The target is a MarR family winged helix-turn-helix transcriptional regulator from Pandoraea.

Target sequence: MRADDSAGVSAAQAGVLFYLLHHDDALVGEVGAALHLSPSSMTGLANRMVNAGLLARHADAVDGRATRLSVTAAGRKAITRAREVLAELNARLHADFSEAELTVVARWLGNLQTQFPTDE

Starting minibinder sequence: MSELIKKLIAIYIGLISMLVILLFVFRFGGSEDEEEEEELLVFMRGYIHYLQIELEEVEREIREEEEEE

Folding the sequences together gives this model.
């Protein structure tokens, strides 16, 4: 199934926005490392996102040569719609199952996550 | 408590869905379109980081409510 690309945000751009929702004002290098991007790829992606109005950059207060990224109002709007769609789908999924059934599913899924660690 | 449990379930479903998609891309995605695979991986890593913090916050809230007995 092809994702709706009418939002004007690429998959990589969405990934950066999701990361920054809890890591706002992060160093460009920190974002790149977390997303497994080379420094040049991260810089290029950040430049495109700033040019699109999704991010703002500014110098780090401690090291003026380091660059930090923050999410603009437009960037927050772009990712908020995706979050709302996901929340609606989750609500519909919950409506078809009892809390007891959902608790069993959550336990099962939680056990699977421990069987396939993603951070090693 | 019930609302927190529902949020926890939604977060787990999101994390497992990303893992299933990642496994599918890895097993069947091969060298079809290297640039599109890179885009998808960047998205999934960013979203997983977001969901992990959401999970930690919900788990903390649940523990805090249990300690108020």
């Amino acid at each position: 199934m092809r994702a709706d690309d009418s939002a004007g945000v690429s998959a990589a751009q969405a990934g950066v926005l999701f990361y920054l929702l809890h890591h706002d004002d992060a160093l460009v290098g920190e974002v790149g490392a977390a997303l497994h991007l080379s420094p040049s790829s991260m810089t290029g992606l950040a430049n495109r996102m700033v040019n699109a109005g999704l991010l703002a950059r500014h110098a780090d207060a401690v090291d003026g040569r380091a660059t930090r990224l923050s999410v603009t109002a437009a960037g927050r709007k772009a990712i908020t719609r995706a979050r709302e769609v996901l929340a609606e789908l989750n609500a519909r999924l919950h409506a078809d199952f009892s809390e007891a059934e959902l608790t069993v599913v959550a336990r099962w899924l939680g056990n699977l996550q421990t069987q396939f660690p993603t951070d090693e | 408590m019930s609302e927190l449990i529902k949020k926890l379930i939604a977060i787990y479903i999101g994390l497992i869905s990303m893992l299933v998609i990642l496994l599918f891309v890895f097993r069947f995605g091969g060298s079809e379109d290297e640039e599109e695979e890179e885009e998808l991986l960047v998205f999934m890593r960013g979203y997983i980081h977001y969901l992990q913090i959401e999970l930690e916050e919900v788990e903390r809230e649940i523990r805090e409510e249990e300690e108020e007995e």

All structures here, and all verdicts on whether a change helps, harms or preserves binding, come from computation rather than measurement.

The first variant is V20L/E57F. V20, in the binder's first helix, has no steady contact with the target, and E57, in its second helix, only grazes target H22. Predicted affinity rises, and this becomes the best design so far. L20 and F57 make no more contact than their predecessors, although binder S2, K6 and I9 gain packing against target E99, L102 and H94, respectively. The contacts at the replaced positions do not explain the gain.

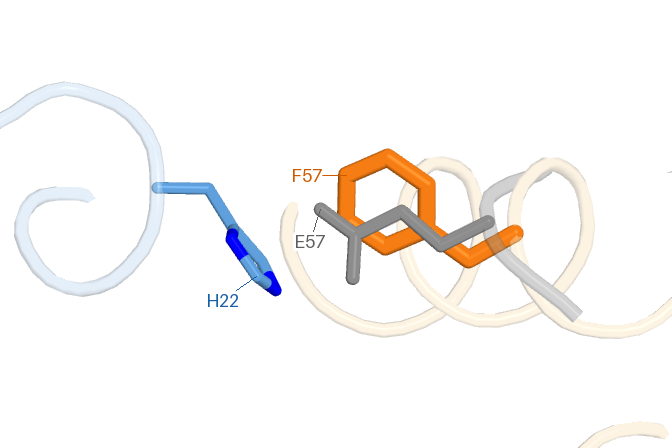
E57F beside target H22, with the old side chain in gray, the new one in orange and target residues in blue. In every panel, a dashed line is a polar contact in that particular model; only those that persist from model to model count as bonds in the text.

A10P/L15A/E38G replaces residues that rest against target N90, Q113 and L37, respectively. The result is a large predicted loss. P10 makes a backbone hydrogen bond to target N90, but A15 and G38 have no steady partners, and the binder shifts. Proline and glycine both tend to destabilize helices, which may compound the loss of packing.

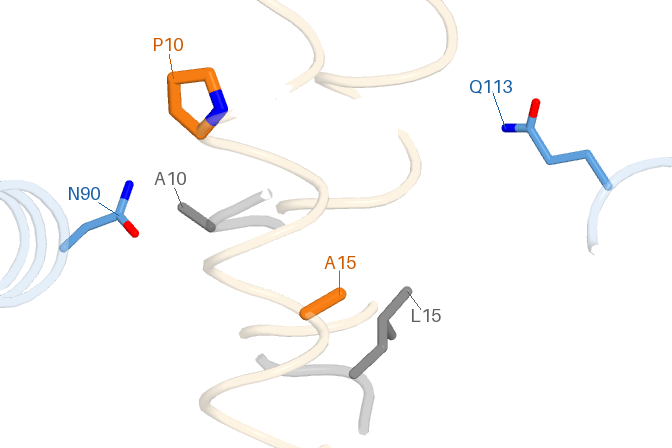
A10P and L15A with target N90 and Q113.

In E38Q/E39D/G46N/F57Y, the original E38 touches target L37, and E39 hydrogen-bonds to target S10 and the backbone of A12. G46 lies close to target G15, F18, Y19 and L35, while F57 brushes H22. This variant is far less likely to bind, by the model, and has no reliable bound structure. Asparagine may not fit where glycine sat, though any of the replacements could contribute.

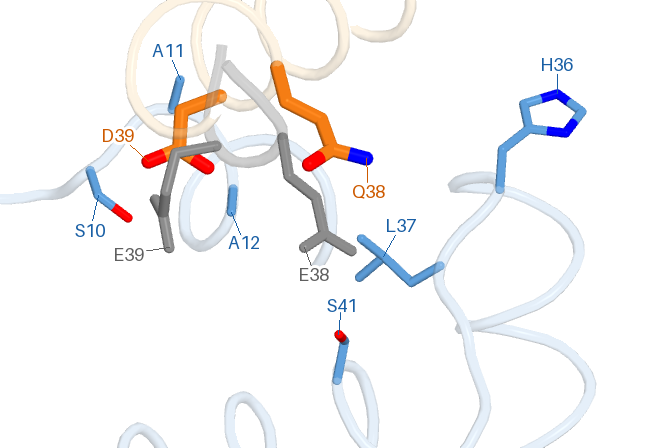
E39D and E38Q near target S10, A11, A12, H36, L37 and S41.

R45Q/I53T alters the second helix, where R45 lies against target L35 and H36 and hydrogen-bonds to the latter, and I53 meets target H22. The pair is predicted to weaken binding. Q45 keeps the packing but lacks the hydrogen bond, and T53 still touches target H22. The missing bond and threonine's smaller nonpolar surface are both plausible causes.

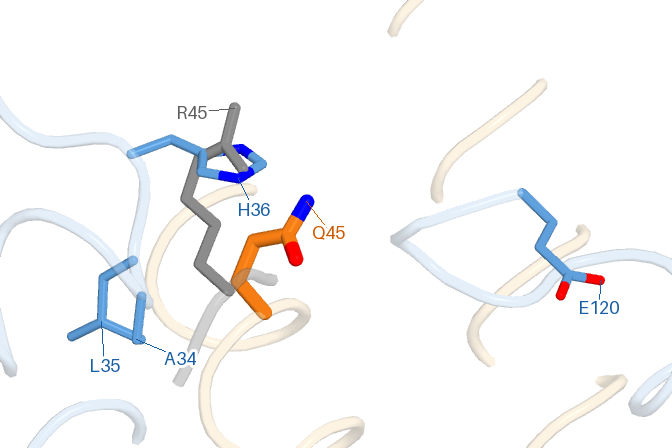
R45Q with target A34, L35, H36 and E120.

Q52K/F57W changes residues that lightly touch target T118 and H22, respectively. Predicted affinity is about the same, so neither replacement is kept. K52 hydrogen-bonds to target T118, and W57 settles against H22. These contacts may be too peripheral to add much.

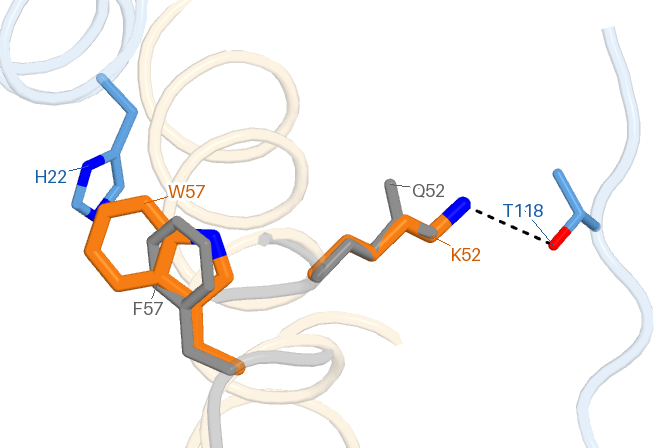
Q52K and F57W with target T118 and H22.

Y12I/G46V/H49L/I53L involves both helices. Y12 covers target L109, G110 and Q113, G46 sits near target G15, and I53 touches target H22. H49 meets target Y19 and A34 and hydrogen-bonds to the A34 backbone. The calculation strongly disfavors the variant and finds no dependable way to place it. Leucine cannot supply histidine's hydrogen bond, isoleucine lacks tyrosine's broad ring, and valine may crowd position 46, but these effects cannot be separated.

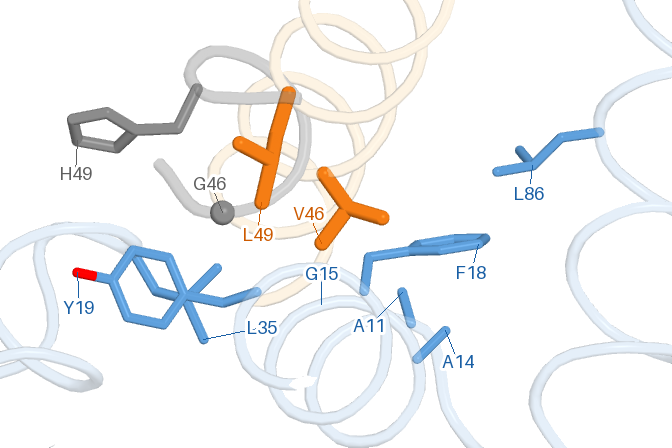
G46V and H49L among target A11, A14, G15, F18, Y19, L35 and L86.

In I13V/L23R/F24L/E66A, only I13 starts with a steady partner, target L109. The variant brings a predicted gain, and all four replacements join the best design so far. R23 hydrogen-bonds to the backbone of target Q115 and P117 and lies against F116, while binder I16 and L19 gain contact with target F116 and T118. V13 now only skims target L109, and L24 and A66 have no steady partners. Arginine's long reach and hydrogen-bond donors plausibly help secure the target's C-terminal loop, although its contribution is not isolated.

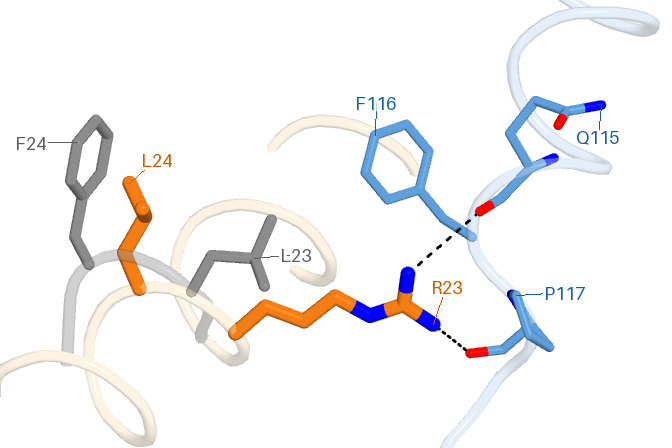
L23R and F24L with target Q115, F116 and P117, the old binder overlaid on the new pose.

L20Q/E38L/Y47G replaces residues that now contact target F116, L37 and F18, respectively. Predicted affinity falls sharply. L38 still meets target L37, but Q20 leaves F116, G47 hardly reaches F18, and the binder moves. Withdrawing nonpolar surface from the target's phenylalanines is a likely cost.

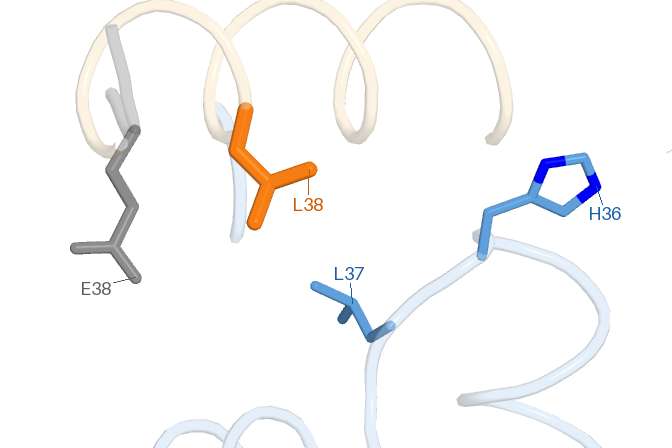
E38L with target H36 and L37, the old binder overlaid on the new pose.

The next variant is K6M/Y12L/L19V/F43M. K6 touches target H94 and L102 and makes a backbone hydrogen bond to N90. Y12 spans target L109, G110 and Q113, L19 meets target F116 and T118, and F43 lies against target A11, A14 and F18. A large loss is predicted. In the altered pose, M6 and V19 have no steady contacts, L12 retains only target L109, and M43 loses target F18. All the new side chains are hydrophobic, which suggests that shape and reach matter as well as nonpolar character.

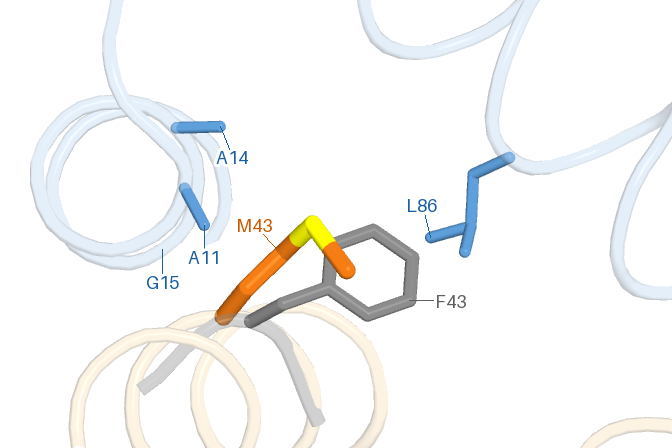
F43M with target A11, A14, G15 and L86, the old binder overlaid on the new pose.

E38N/V42N/Y47F changes E38 beside target L37, V42 among target A12, L35 and L37, and Y47 against target F18. The model finds this variant much less likely to bind and gives it no trustworthy placement. F47 preserves the aromatic ring, so a likelier problem is the polar amide of N42 in a nonpolar patch. Asparagine is also a poor helix former at either position.

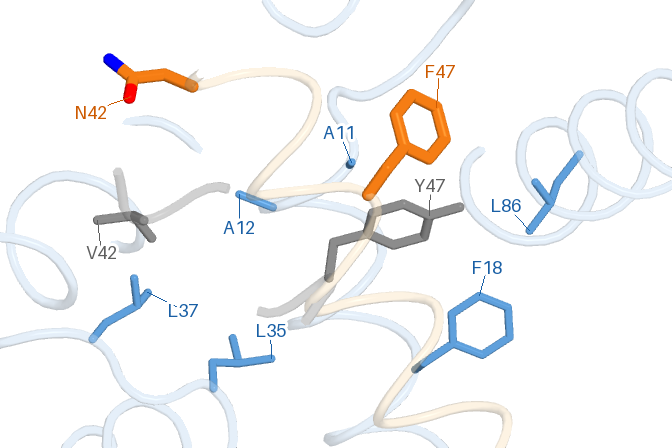
Y47F and V42N with target A11, A12, F18, L35, L37 and L86.

In I9S/Q52N, the original I9 nestles among target H94, L102, V105, A106 and L109, and Q52 rests on target T118. The pair is predicted to weaken binding greatly. S9 only brushes target H94 and T103, N52 has no steady partner, and binder I5 loses target L102 and T103. Serine is probably too small and polar for this largely hydrophobic site, though the shorter N52 may share the blame.

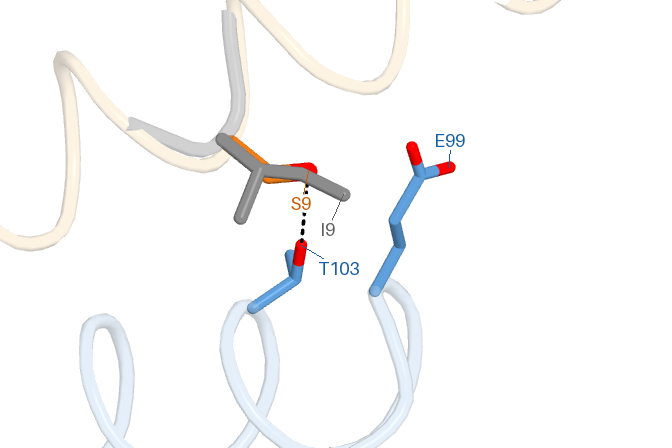
I9S with target E99 and T103, the old binder overlaid on the new pose.

I9V/A10D/F26E changes the same I9, along with A10, which grazes target N90, and F26, which has no steady contact. The calculation favors this variant, and it becomes the best design so far. V9 contacts only target A106, but D10 lies against target N90 and hydrogen-bonds to H94, and binder L8 and V13 gain target A106 and L93. Valine, unlike serine, keeps position 9 nonpolar, and the new hydrogen bond may make up for its smaller size. E26 sits near the like charge of target E120, so it may simply be carried along.

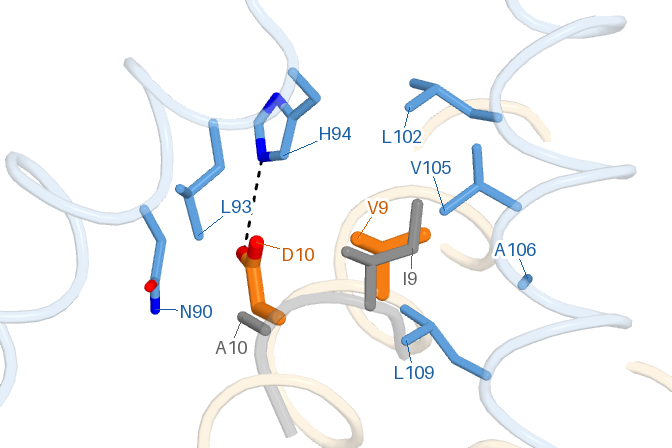
I9V and A10D with target N90, L93, H94, L102, V105, A106 and L109.

In I5V/E39Y/G46S/Q52R, I5 begins against target L102, and G46 near target G15. E39 hydrogen-bonds to target S10 and the backbone of A11 and A12, and Q52 to target T118. Predicted affinity drops steeply, with no credible complex. Tyrosine may be too bulky for the start of the target helix, and even serine may crowd position 46, as the earlier asparagine and valine may have done.

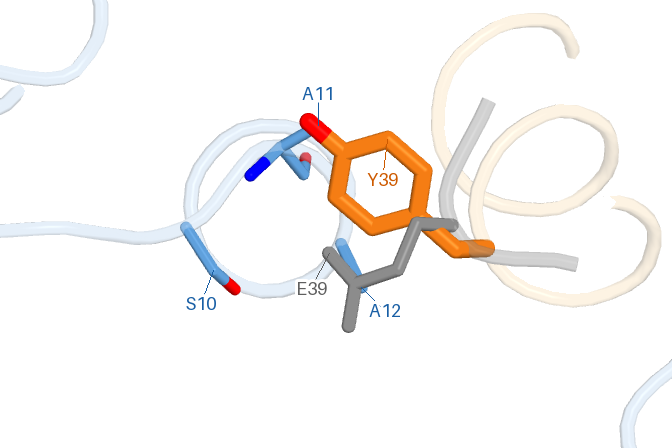
E39Y with target S10, A11 and A12, the variant overlaid on the earlier design's pose.

F43N/R45L/G46F/I53F runs along the second helix. F43 contacts target A11, A14 and F18, R45 hydrogen-bonds to target H36, G46 faces target G15, and I53 touches target H22. The variant is heavily disfavored by the calculation, which cannot place it with confidence. It removes a ring and a hydrogen-bond donor while adding bulk where the helices probably approach most closely, so several causes are possible.

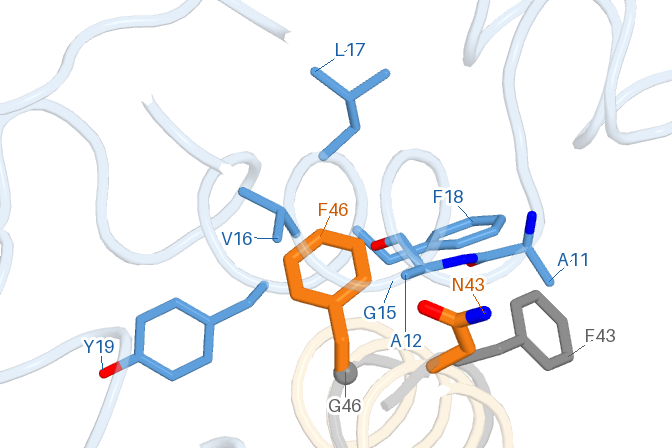
F43N and G46F with target A11, A12 and G15 through Y19, the variant overlaid on the earlier design's pose.

K6R/G14E/V42T replaces K6, which touches target H94 and L102, G14, which has no steady partner, and V42, which contacts target A12, L35 and L37. The predicted loss is large. R6 forms a salt bridge with target E99 and E14 hydrogen-bonds to target N90, but T42 loses target L37, and the repositioned binder gives up packing near its N-terminus. The new polar contacts apparently do not make up for the disturbed fit.

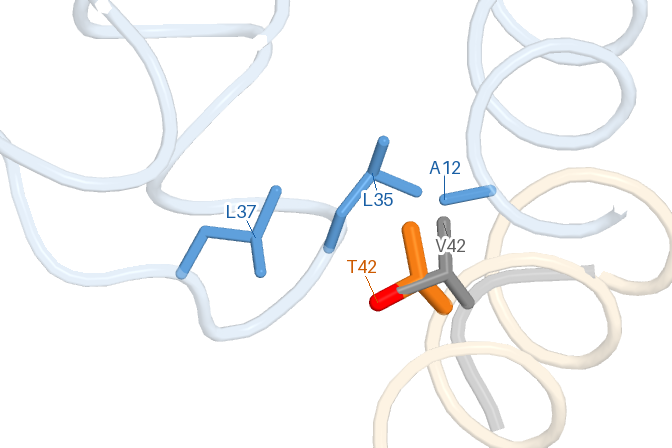
V42T with target A12, L35 and L37, the old binder overlaid on the new pose.

E26R/V42T/E54D pairs the same replacement of V42 with changes to E26, near target E120, and E54, which hydrogen-bonds to target H22. Binding is predicted to be far weaker, and no convincing complex emerges. Although R26 removes a like-charge pairing, the shorter D54 may not reach its partner. As with asparagine, the results with threonine suggest that position 42 tolerates polar groups poorly.

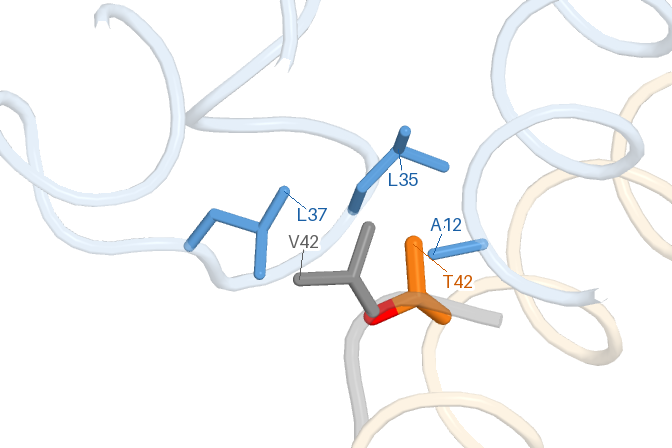
V42T with target A12, L35 and L37.

In K6R/L8R/E39D, K6 starts against target H94 and L102, L8 against target A106, and E39 hydrogen-bonded to target S10, A11 and A12. Predicted binding is essentially unchanged, and the variant is not kept. The binder shifts, with R6 touching target E99 and hydrogen-bonding to the F97 backbone, and R8 losing contact. D39 still meets target A12 but without hydrogen bonds. New contacts may offset these losses, and E39D alone seems unlikely to explain the earlier result with E38Q/E39D/G46N/F57Y.

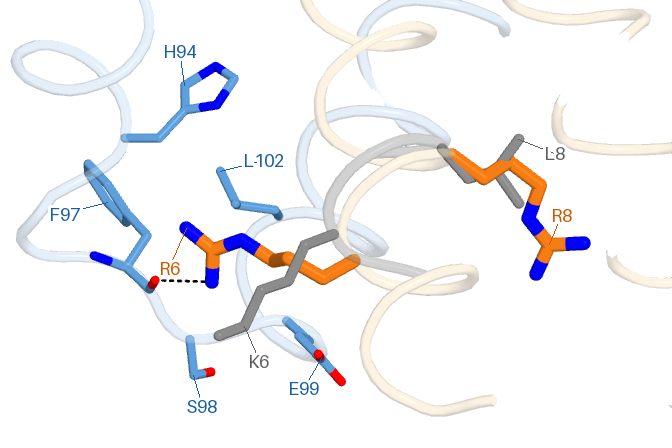
K6R and L8R with target H94, F97, S98, E99 and L102, the old binder overlaid on the new pose.

K6R/E34P again replaces the lysine beside target H94 and L102, together with E34, which has no steady partner. The calculation shows no appreciable change, and the best design so far stands. R6 keeps the lysine's contacts, and P34 stays clear of the target. Either long basic side chain appears to suit position 6, which points to G14E or V42T as the problem in K6R/G14E/V42T.

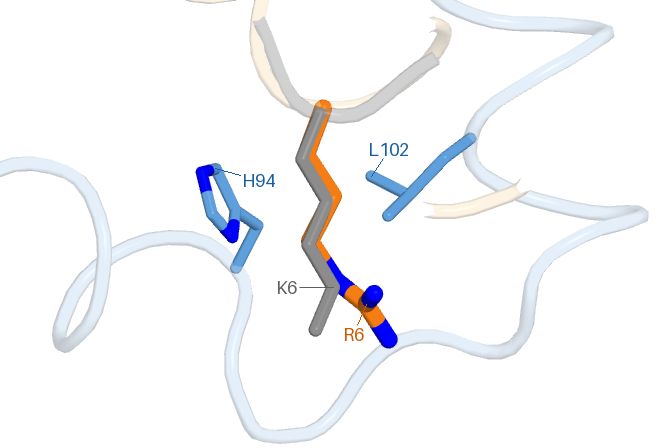
K6R with target H94 and L102.

The best design overall is the one reached with I9V/A10D/F26E, which also carries V20L/E57F and I13V/L23R/F24L/E66A. Its interface is modelled with confidence, and its predicted binding is much stronger than that of the starting design.

Final sequence: MSELIKKLVDIYVGLISMLLILRLVERFGGSEDEEEEEELLVFMRGYIHYLQIELEFVEREIREEAEEE

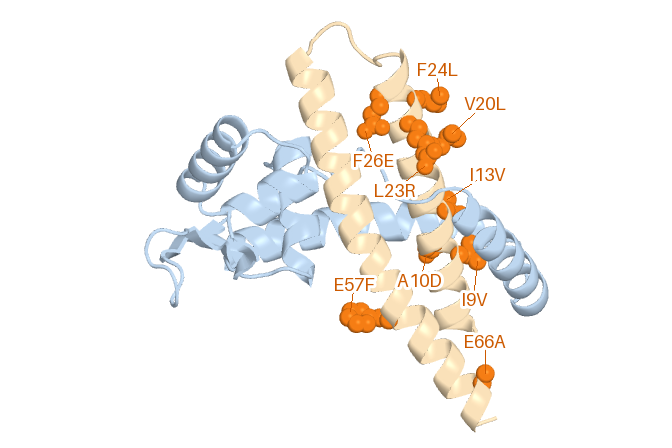
The whole final complex, with the target in pale blue, the binder in pale orange and side chains that differ from the start as orange spheres.

The predictions favor a binder with two well-fitted, largely nonpolar helical faces, although every replacement was made in combination and individual roles remain inferences. On the first helix, they favor a nonpolar residue at 9 against target A106, a broad aromatic at 12 over target L109, G110 and Q113, and aliphatic side chains at 16, 19 and 20 around target F116. Lysine or arginine suits position 6. The favored design also has D10 hydrogen-bonded to target H94, and R23 to the backbone of the target's C-terminal loop.

On the second helix, the predictions favor valine at 42 against target A12, L35 and L37, aromatic rings at 43 and 47 around target F18, and glycine at 46 opposite target G15. Binder R45, H49, Y50 and E54 supply hydrogen bonds to target H36, the A34 backbone, R83 and H22, respectively, and I53 adds packing against that same histidine. The hydrogen bonds of binder E39 appear more negotiable.

The changes to avoid, by the model, are polar residues at 9 or 42, any side chain at 46, loss of the rings at 12, 43 or 47, and proline or glycine substitutions in the contacting stretches of helix. Every variant that replaces binder E38 also fares poorly, though always alongside other suspect changes. An added hydrogen bond or salt bridge seems to help only when the surrounding fit is preserved.